The target is a ribonuclease HI family protein from Lactobacillales.

Target sequence: MLNVNTDAAVKGNPGPAGIGILISGQTIHEQIARPLEGLWDNHQAEFEAILQAMQWLIDHNLTDQMVFLHSDSKTAVDLLHQGTTKNKDFQPYLQAIYELEEYFSYITIDWRSQRHNKGADHLARQALQRARKNK

Starting nanobody binder, numbered sequentially along the chain: DVQLVESGGGLVQAGGSLGLSCAASGTLSLIGAVGWYRQAPGKQREMVATSILKSIINYADSAKGRFTISRDNAKNTVYLQMNSLKPEDTAVYYCNYEPGPFGKGGDSYWGQGTQVTVSS

The predicted pose of the binder on its target:
Amino acid sequence: MLNVNTDAAVKGNPGPAGIGILISGQTIHEQIARPLEGLWDNHQAEFEAILQAMQWLIDHNLTDQMVFLHSDSKTAVDLLHQGTTKNKDFQPYLQAIYELEEYFSYITIDWRSQRHNKGADHLARQALQRARKNK
Amino acid sequence: DVQLVESGGGLVQAGGSLGLSCAASGTLSLIGAVGWYRQAPGKQREMVATSILKSIINYADSAKGRFTISRDNAKNTVYLQMNSLKPEDTAVYYCNYEPGPFGKGGDSYWGQGTQVTVSS
Repeated sequence: MLNVNTDAAVKGNPGPAGIGILISGQTIHEQIARPLEGLWDNHQAEFEAILQAMQWLIDHNLTDQMVFLHSDSKTAVDLLHQGTTKNKDFQPYLQAIYELEEYFSYITIDWRSQRHNKGADHLARQALQRARKNK
Repeated sequence: DVQLVESGGGLVQAGGSLGLSCAASGTLSLIGAVGWYRQAPGKQREMVATSILKSIINYADSAKGRFTISRDNAKNTVYLQMNSLKPEDTAVYYCNYEPGPFGKGGDSYWGQGTQVTVSS
């Protein structure tokens, strides 16, 4: 069983961005802080954090178990639960996340308040500071 | 740090078919972009087909309905199946890989190209 927490931090709109990913299990504890290249809309950065977390788990062969992924982006989670969006900027993210779900034996993507997502938020803010320094 | 090597080019008559392969030296990111581009003499390089995962695929108008891009992630290989070939498809075909998610950021990797010649 894995608990995964994701968050994004963006300065401006659009602006430089970083993502944070926290992966916790019985034998695993991974903290990932990744600056993103370019300028990002806040909602797209949240989708990107979810997408990169799923890719990381696939790359590390950690998909044959129960995975509980939480995001503090209500917009991203609501759209993923709906399965469709009229926003052309979000459609590719929904398609990609749904396809990546096929690699998992069991995964959920649910909302969690920022208060319960502080580890991922800290990592995202660290990554944002590195993205701003590299500009 | 990925090297791309195209193969499968050659001479084919109009109406014929040809399959191109692009072997990568390392793992291709699933959410990265892979693609085929082509360049005819005296023209700019143009997109033919791109893919992110198996569900996010784009074709140039000239390729729609005739060409199919696919990838085999276990073999780190990208394919382009070309059917109903026309003389105007004559070009050097290049494999491309952009490891950043949705092709955003990072370097762009290119193969050396493979010649496709379609005769009348």

All structures and outcomes here come from comparing computed predictions, and none was measured.

Problem: In the binder's CDR1, S29 grazes target Q55, while I31 rests against target L51, Q55 and L100 and hydrogen-bonds to Q55 through its backbone. What do S29D and I31F do together?

Solution: Predicted affinity falls sharply, and no reliable pose emerges. The added charge or the bulkier ring could be responsible. The starting design remains the current lead.

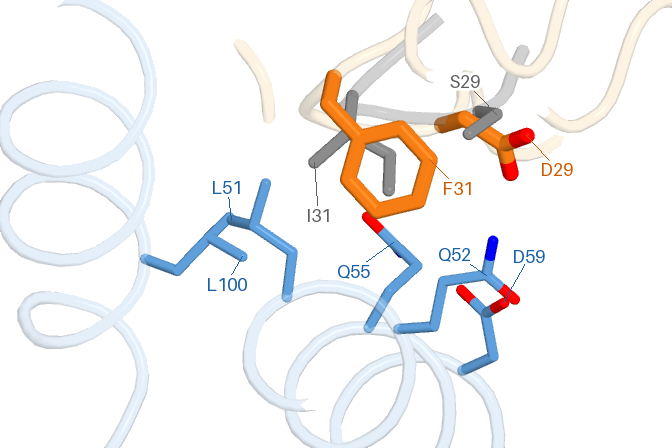
S29D and I31F near target L51, Q55, D59 and L100, with old side chains gray, new ones orange and target residues blue. The close-ups each come from a single predicted structure, whose polar contacts are dashed; some don't hold up in repeat predictions, and the text doesn't count them.

Problem: Binder L30 touches target I58 and Y103 and makes a backbone hydrogen bond to Q55. Binder S55, in CDR2, hydrogen-bonds to target E99. How does L30K with S55N fare?

Solution: There is a large fall in predicted affinity, and the binder's placement becomes uncertain. Lysine may suit the hydrophobic patch poorly, or asparagine may disturb the bonds to target E99.

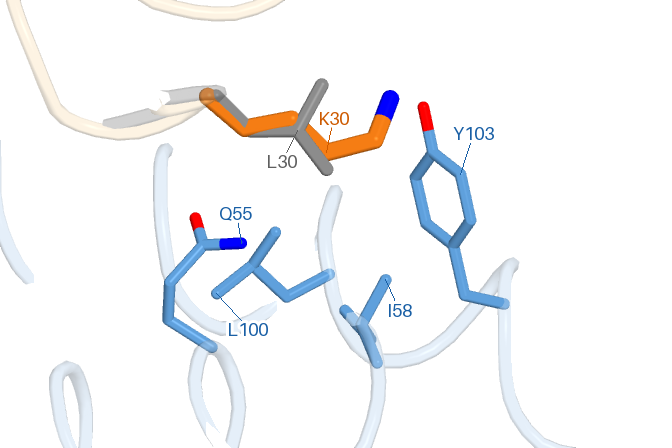
L30K overlaid on the earlier pose, beside target Q55, I58, L100 and Y103.

Problem: F102, in the binder's CDR3, nestles against target L51, P92, Y93 and A96. What follows from F102Y?

Solution: Predicted affinity falls steeply, leaving no dependable pose. Tyrosine adds only a hydroxyl, which may be buried here without a partner to replace its bonds to water.

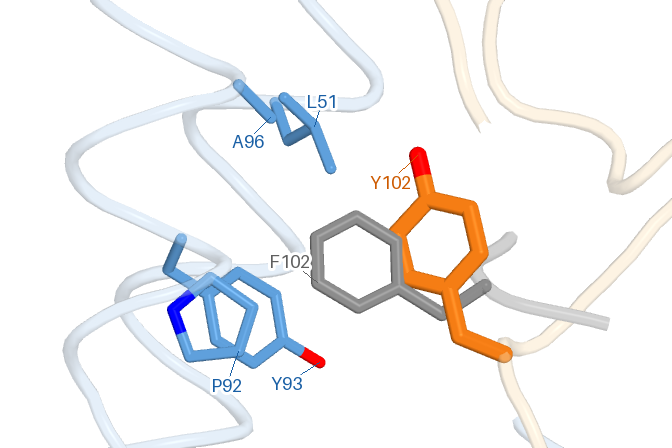
F102Y overlaid on the earlier pose, beside target L51, P92, Y93 and A96.

Problem: Binder L30 lies against target I58 and Y103, and binder L53, in CDR2, against target A96, E99 and L100. What happens with L30Y and L53A?

Solution: The pair brings a large fall in predicted affinity, with no trustworthy complex. Tyrosine might crowd its site and alanine might leave a gap, but the trial cannot separate them.

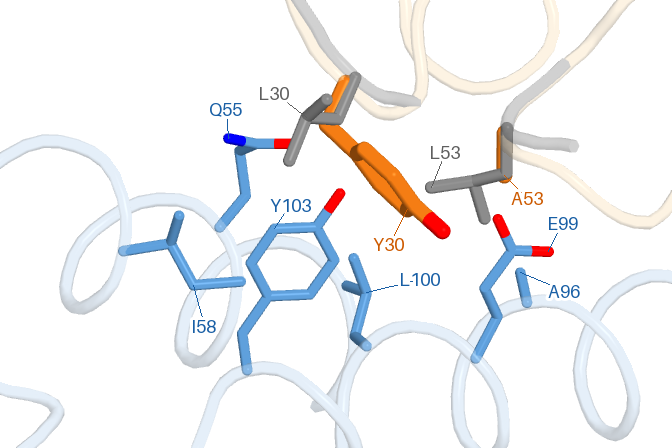
L30Y and L53A overlaid on the earlier pose, near target I58, A96, E99, L100 and Y103.

Problem: What does F102W do where the binder's phenylalanine meets target L51, P92, Y93 and A96?

Solution: Predicted affinity rises. Tryptophan keeps those contacts and adds a hydrogen bond to target E48. Its ring NH probably reaches a partner that tyrosine's hydroxyl cannot. The gain comes despite lost contacts between binder L30 and target Q55, binder P101 and target E48, and binder K104 and target W40. F102W joins the current lead.

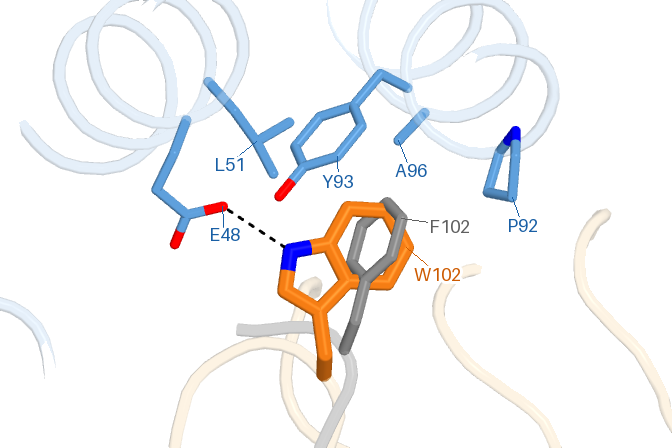
F102W with target E48, L51, P92, Y93 and A96.

Problem: Neither I57 in the binder's CDR2 nor E98 in its CDR3 consistently touches the target. What comes of I57T with E98S?

Solution: A rise in predicted affinity carries both edits into the current lead. Neither new residue makes a lasting contact, so the contacts do not explain the gain, and neither edit can be credited alone.

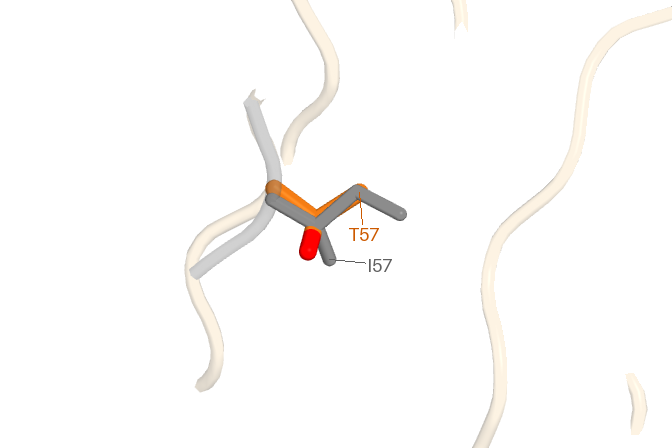
I57T, with no target residue close enough to draw.

Problem: In the current lead, binder I31 touches target L51 and Q55, with a backbone hydrogen bond to the latter. What does I31F do alone?

Solution: Predicted affinity falls a long way. The ring reaches target L51, Q55, A96 and L100, and binder I56 picks up target P92, but binder L30 and L53 both lose target L100. The larger side chain seems to displace its neighbours.

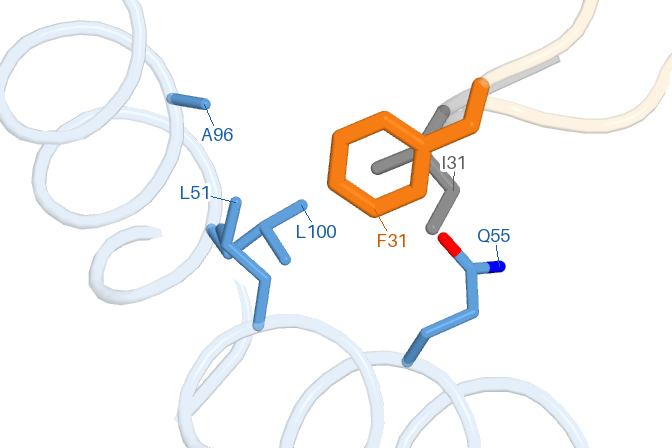
I31F with target L51, Q55, A96 and L100.

Problem: Binder L30 now sits against target I58, L100 and Y103. How does L30R fare?

Solution: The result is a steep fall in predicted affinity and an unresolved pose. As suspected for lysine, a charged group is probably a poor substitute for leucine on this hydrophobic patch.

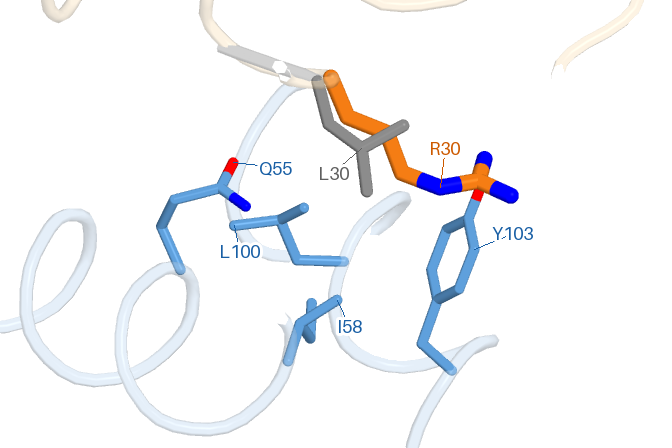
L30R overlaid on the earlier pose, beside target Q55, I58, L100 and Y103.

Problem: Binder I52, in CDR2, has no persistent contact with the target. What is the effect of I52V?

Solution: Predicted affinity rises, and I52V enters the current lead. Valine makes no regular target contact either, but binder P101 now touches target Q52. The smaller side chain may let the loops settle differently, which would be an indirect effect.

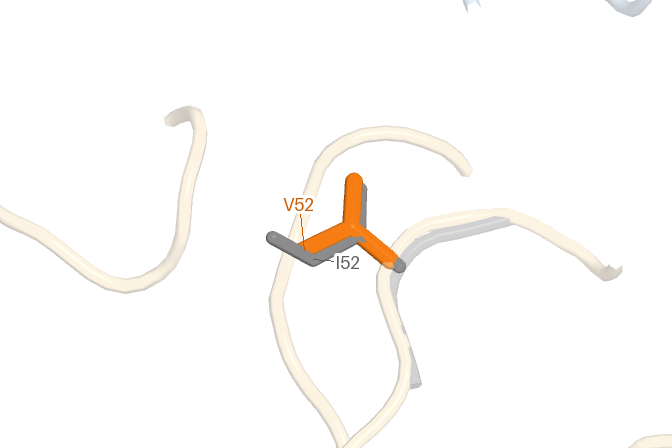
I52V, with no target residue near enough to show.

Problem: Binder L53 covers target A96, E99 and L100. What happens with L53E?

Solution: Predicted affinity falls heavily, and the binder cannot be placed reliably. Glutamate likely sacrifices hydrophobic packing while bringing a negative charge beside the target's own E99.

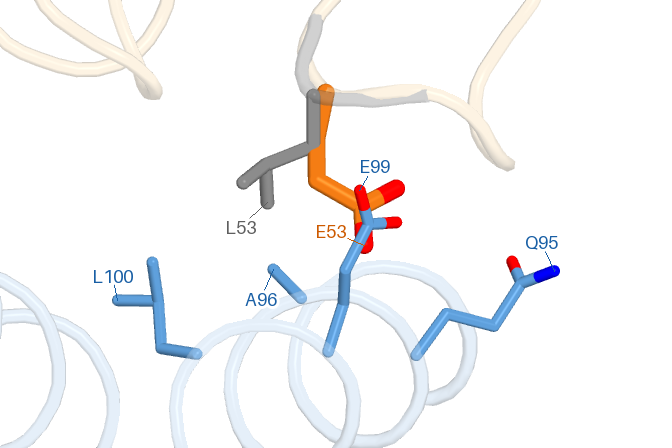
L53E overlaid on the earlier pose, beside target Q95, A96, E99 and L100.

Problem: Binder I31 contacts target L51, Q55 and L100, its backbone still bonded to Q55. What does I31S do?

Solution: A large fall in predicted affinity comes with a different pose. Serine hydrogen-bonds to target E48 and Y93 and leans on Y93. These polar contacts apparently cannot replace the hydrophobic fit of isoleucine.

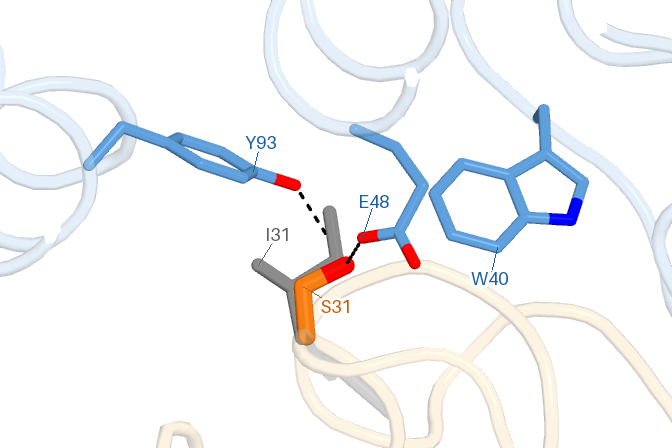
I31S with target W40, E48 and Y93, the earlier binder overlaid on the variant's pose.

Problem: Binder S55 bonds to target E99 through both backbone and side chain. Binder W102 bonds to target E48 and touches L51, P92, Y93 and A96. What follows from S55G with W102T?

Solution: Predicted affinity falls far below that of the current lead, with no convincing pose. Glycine removes a bonding hydroxyl and threonine removes a broad ring, and either loss could be to blame.

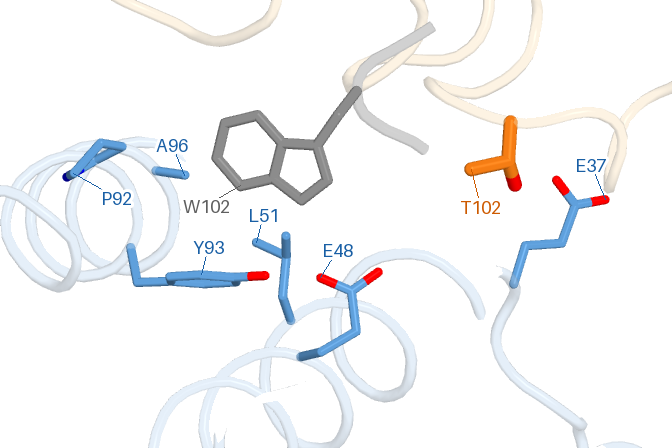
W102T overlaid on the earlier pose, near target E48, L51, P92, Y93 and A96.

Problem: Binder I56, in CDR2, touches target Q95 and A96, while binder P101, in CDR3, touches target Q52. How do I56M and P101N fare together?

Solution: They produce a sharp fall in predicted affinity, and the pose is uncertain. Both replacements are more flexible, so either might loosen the fit of its loop.

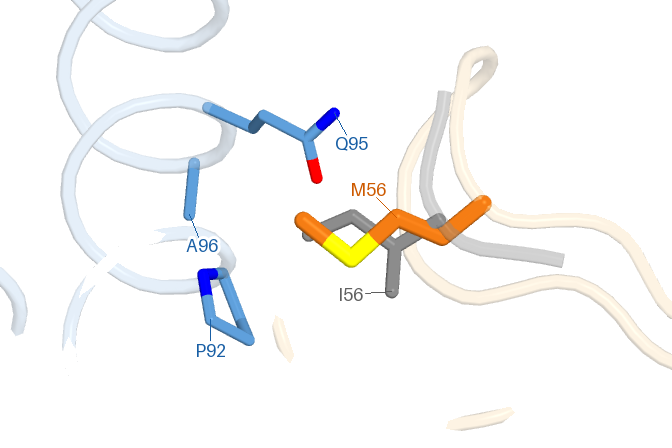
I56M with target P92, Q95 and A96.

Problem: Binder L30 covers target I58, L100 and Y103, and binder W102 meets target E48, L51, P92, Y93 and A96. What do L30N and W102V do?

Solution: Predicted affinity falls greatly, and no clear complex emerges. Asparagine puts a polar group on a hydrophobic patch, and valine lacks tryptophan's reach and hydrogen bond donor. Both plausibly hurt, though their shares are unknown.

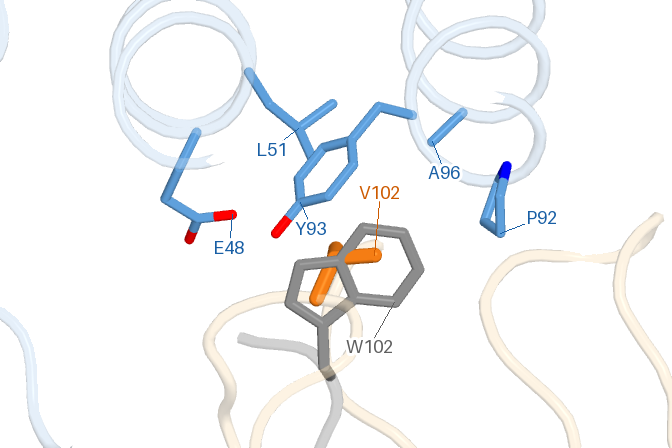
W102V with target E48, L51, P92, Y93 and A96.

Problem: Binder I56 rests on target Q95 and A96. What is the effect of I56Y?

Solution: There is a steep fall in predicted affinity. Tyrosine touches target P92 and Q95 and hydrogen-bonds to the P92 backbone, while binder L30 regains its backbone bond to target Q55. However, tyrosine gives up target A96, and binder L53 loses target L100. The new bonds seem not to repay the disturbed packing.

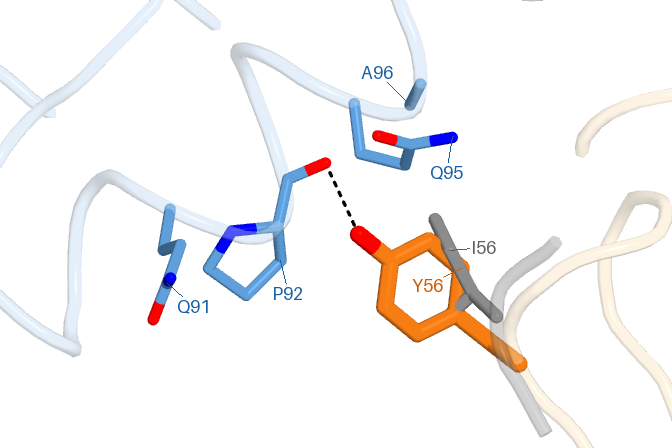
I56Y with target Q91, P92, Q95 and A96.

Problem: Binder L53 lies across target A96, E99 and L100. What happens with L53V?

Solution: Predicted affinity holds about level, and the current lead keeps leucine. Valine retains target A96 and E99 but loses L100, while binder L30 regains its backbone bond to target Q55. A somewhat smaller hydrophobic residue appears to be tolerated here.

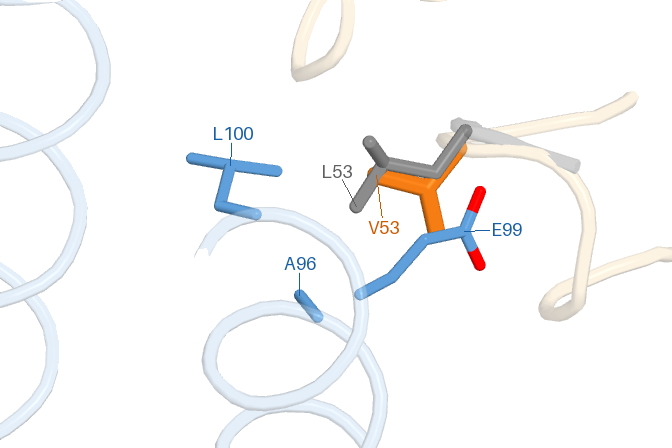
L53V with target A96, E99 and L100.

The best design overall carries I52V, I57T, E98S and F102W, and its predicted affinity is far above that of the starting binder.

Final sequence: DVQLVESGGGLVQAGGSLGLSCAASGTLSLIGAVGWYRQAPGKQREMVATSVLKSITNYADSAKGRFTISRDNAKNTVYLQMNSLKPEDTAVYYCNYSPGPWGKGGDSYWGQGTQVTVSS

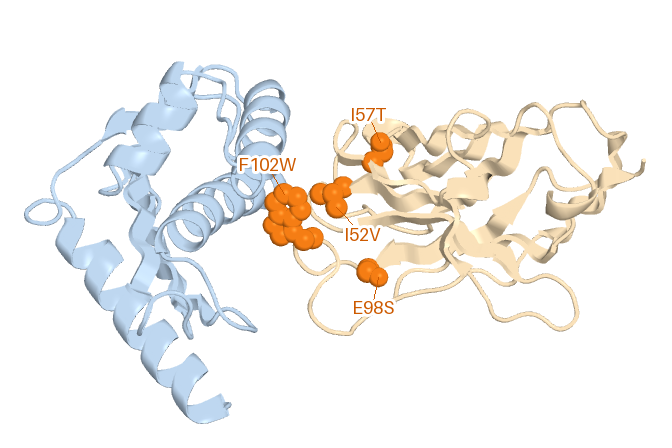
The final complex, with the target pale blue, the binder pale orange and the side chains that differ from the start as orange spheres.

Against this target, the predictions favor closely fitted hydrophobic side chains on a helical surface, supported by hydrogen bonds. Binder position 30 favors leucine against target I58, L100 and Y103, and position 31 favors isoleucine against target L51, Q55 and L100. Binder position 53 takes leucine or valine beside target A96 and E99, and position 56 favors isoleucine on target Q95 and A96. At binder position 102, tryptophan does best among the residues tried, combining broad packing with a hydrogen bond to target E48.

The confidently modelled final interface also has hydrogen bonds from binder K54 and S55 to target E99, from the binder I31 backbone to target Q55, and from binder framework N73 to target Y103. Binder P101 rests on target Q52. Edits away from direct contact can help too, as with I52V and the I57T and E98S pair.

The predictions argue against arginine at binder position 30, glutamate at 53, aromatic rings at 31 or 56, serine at 31 and tyrosine at 102. Small residues at 102 also fare badly, though they appear only in paired edits. A new hydrogen bond seems most useful when the hydrophobic packing around it stays intact.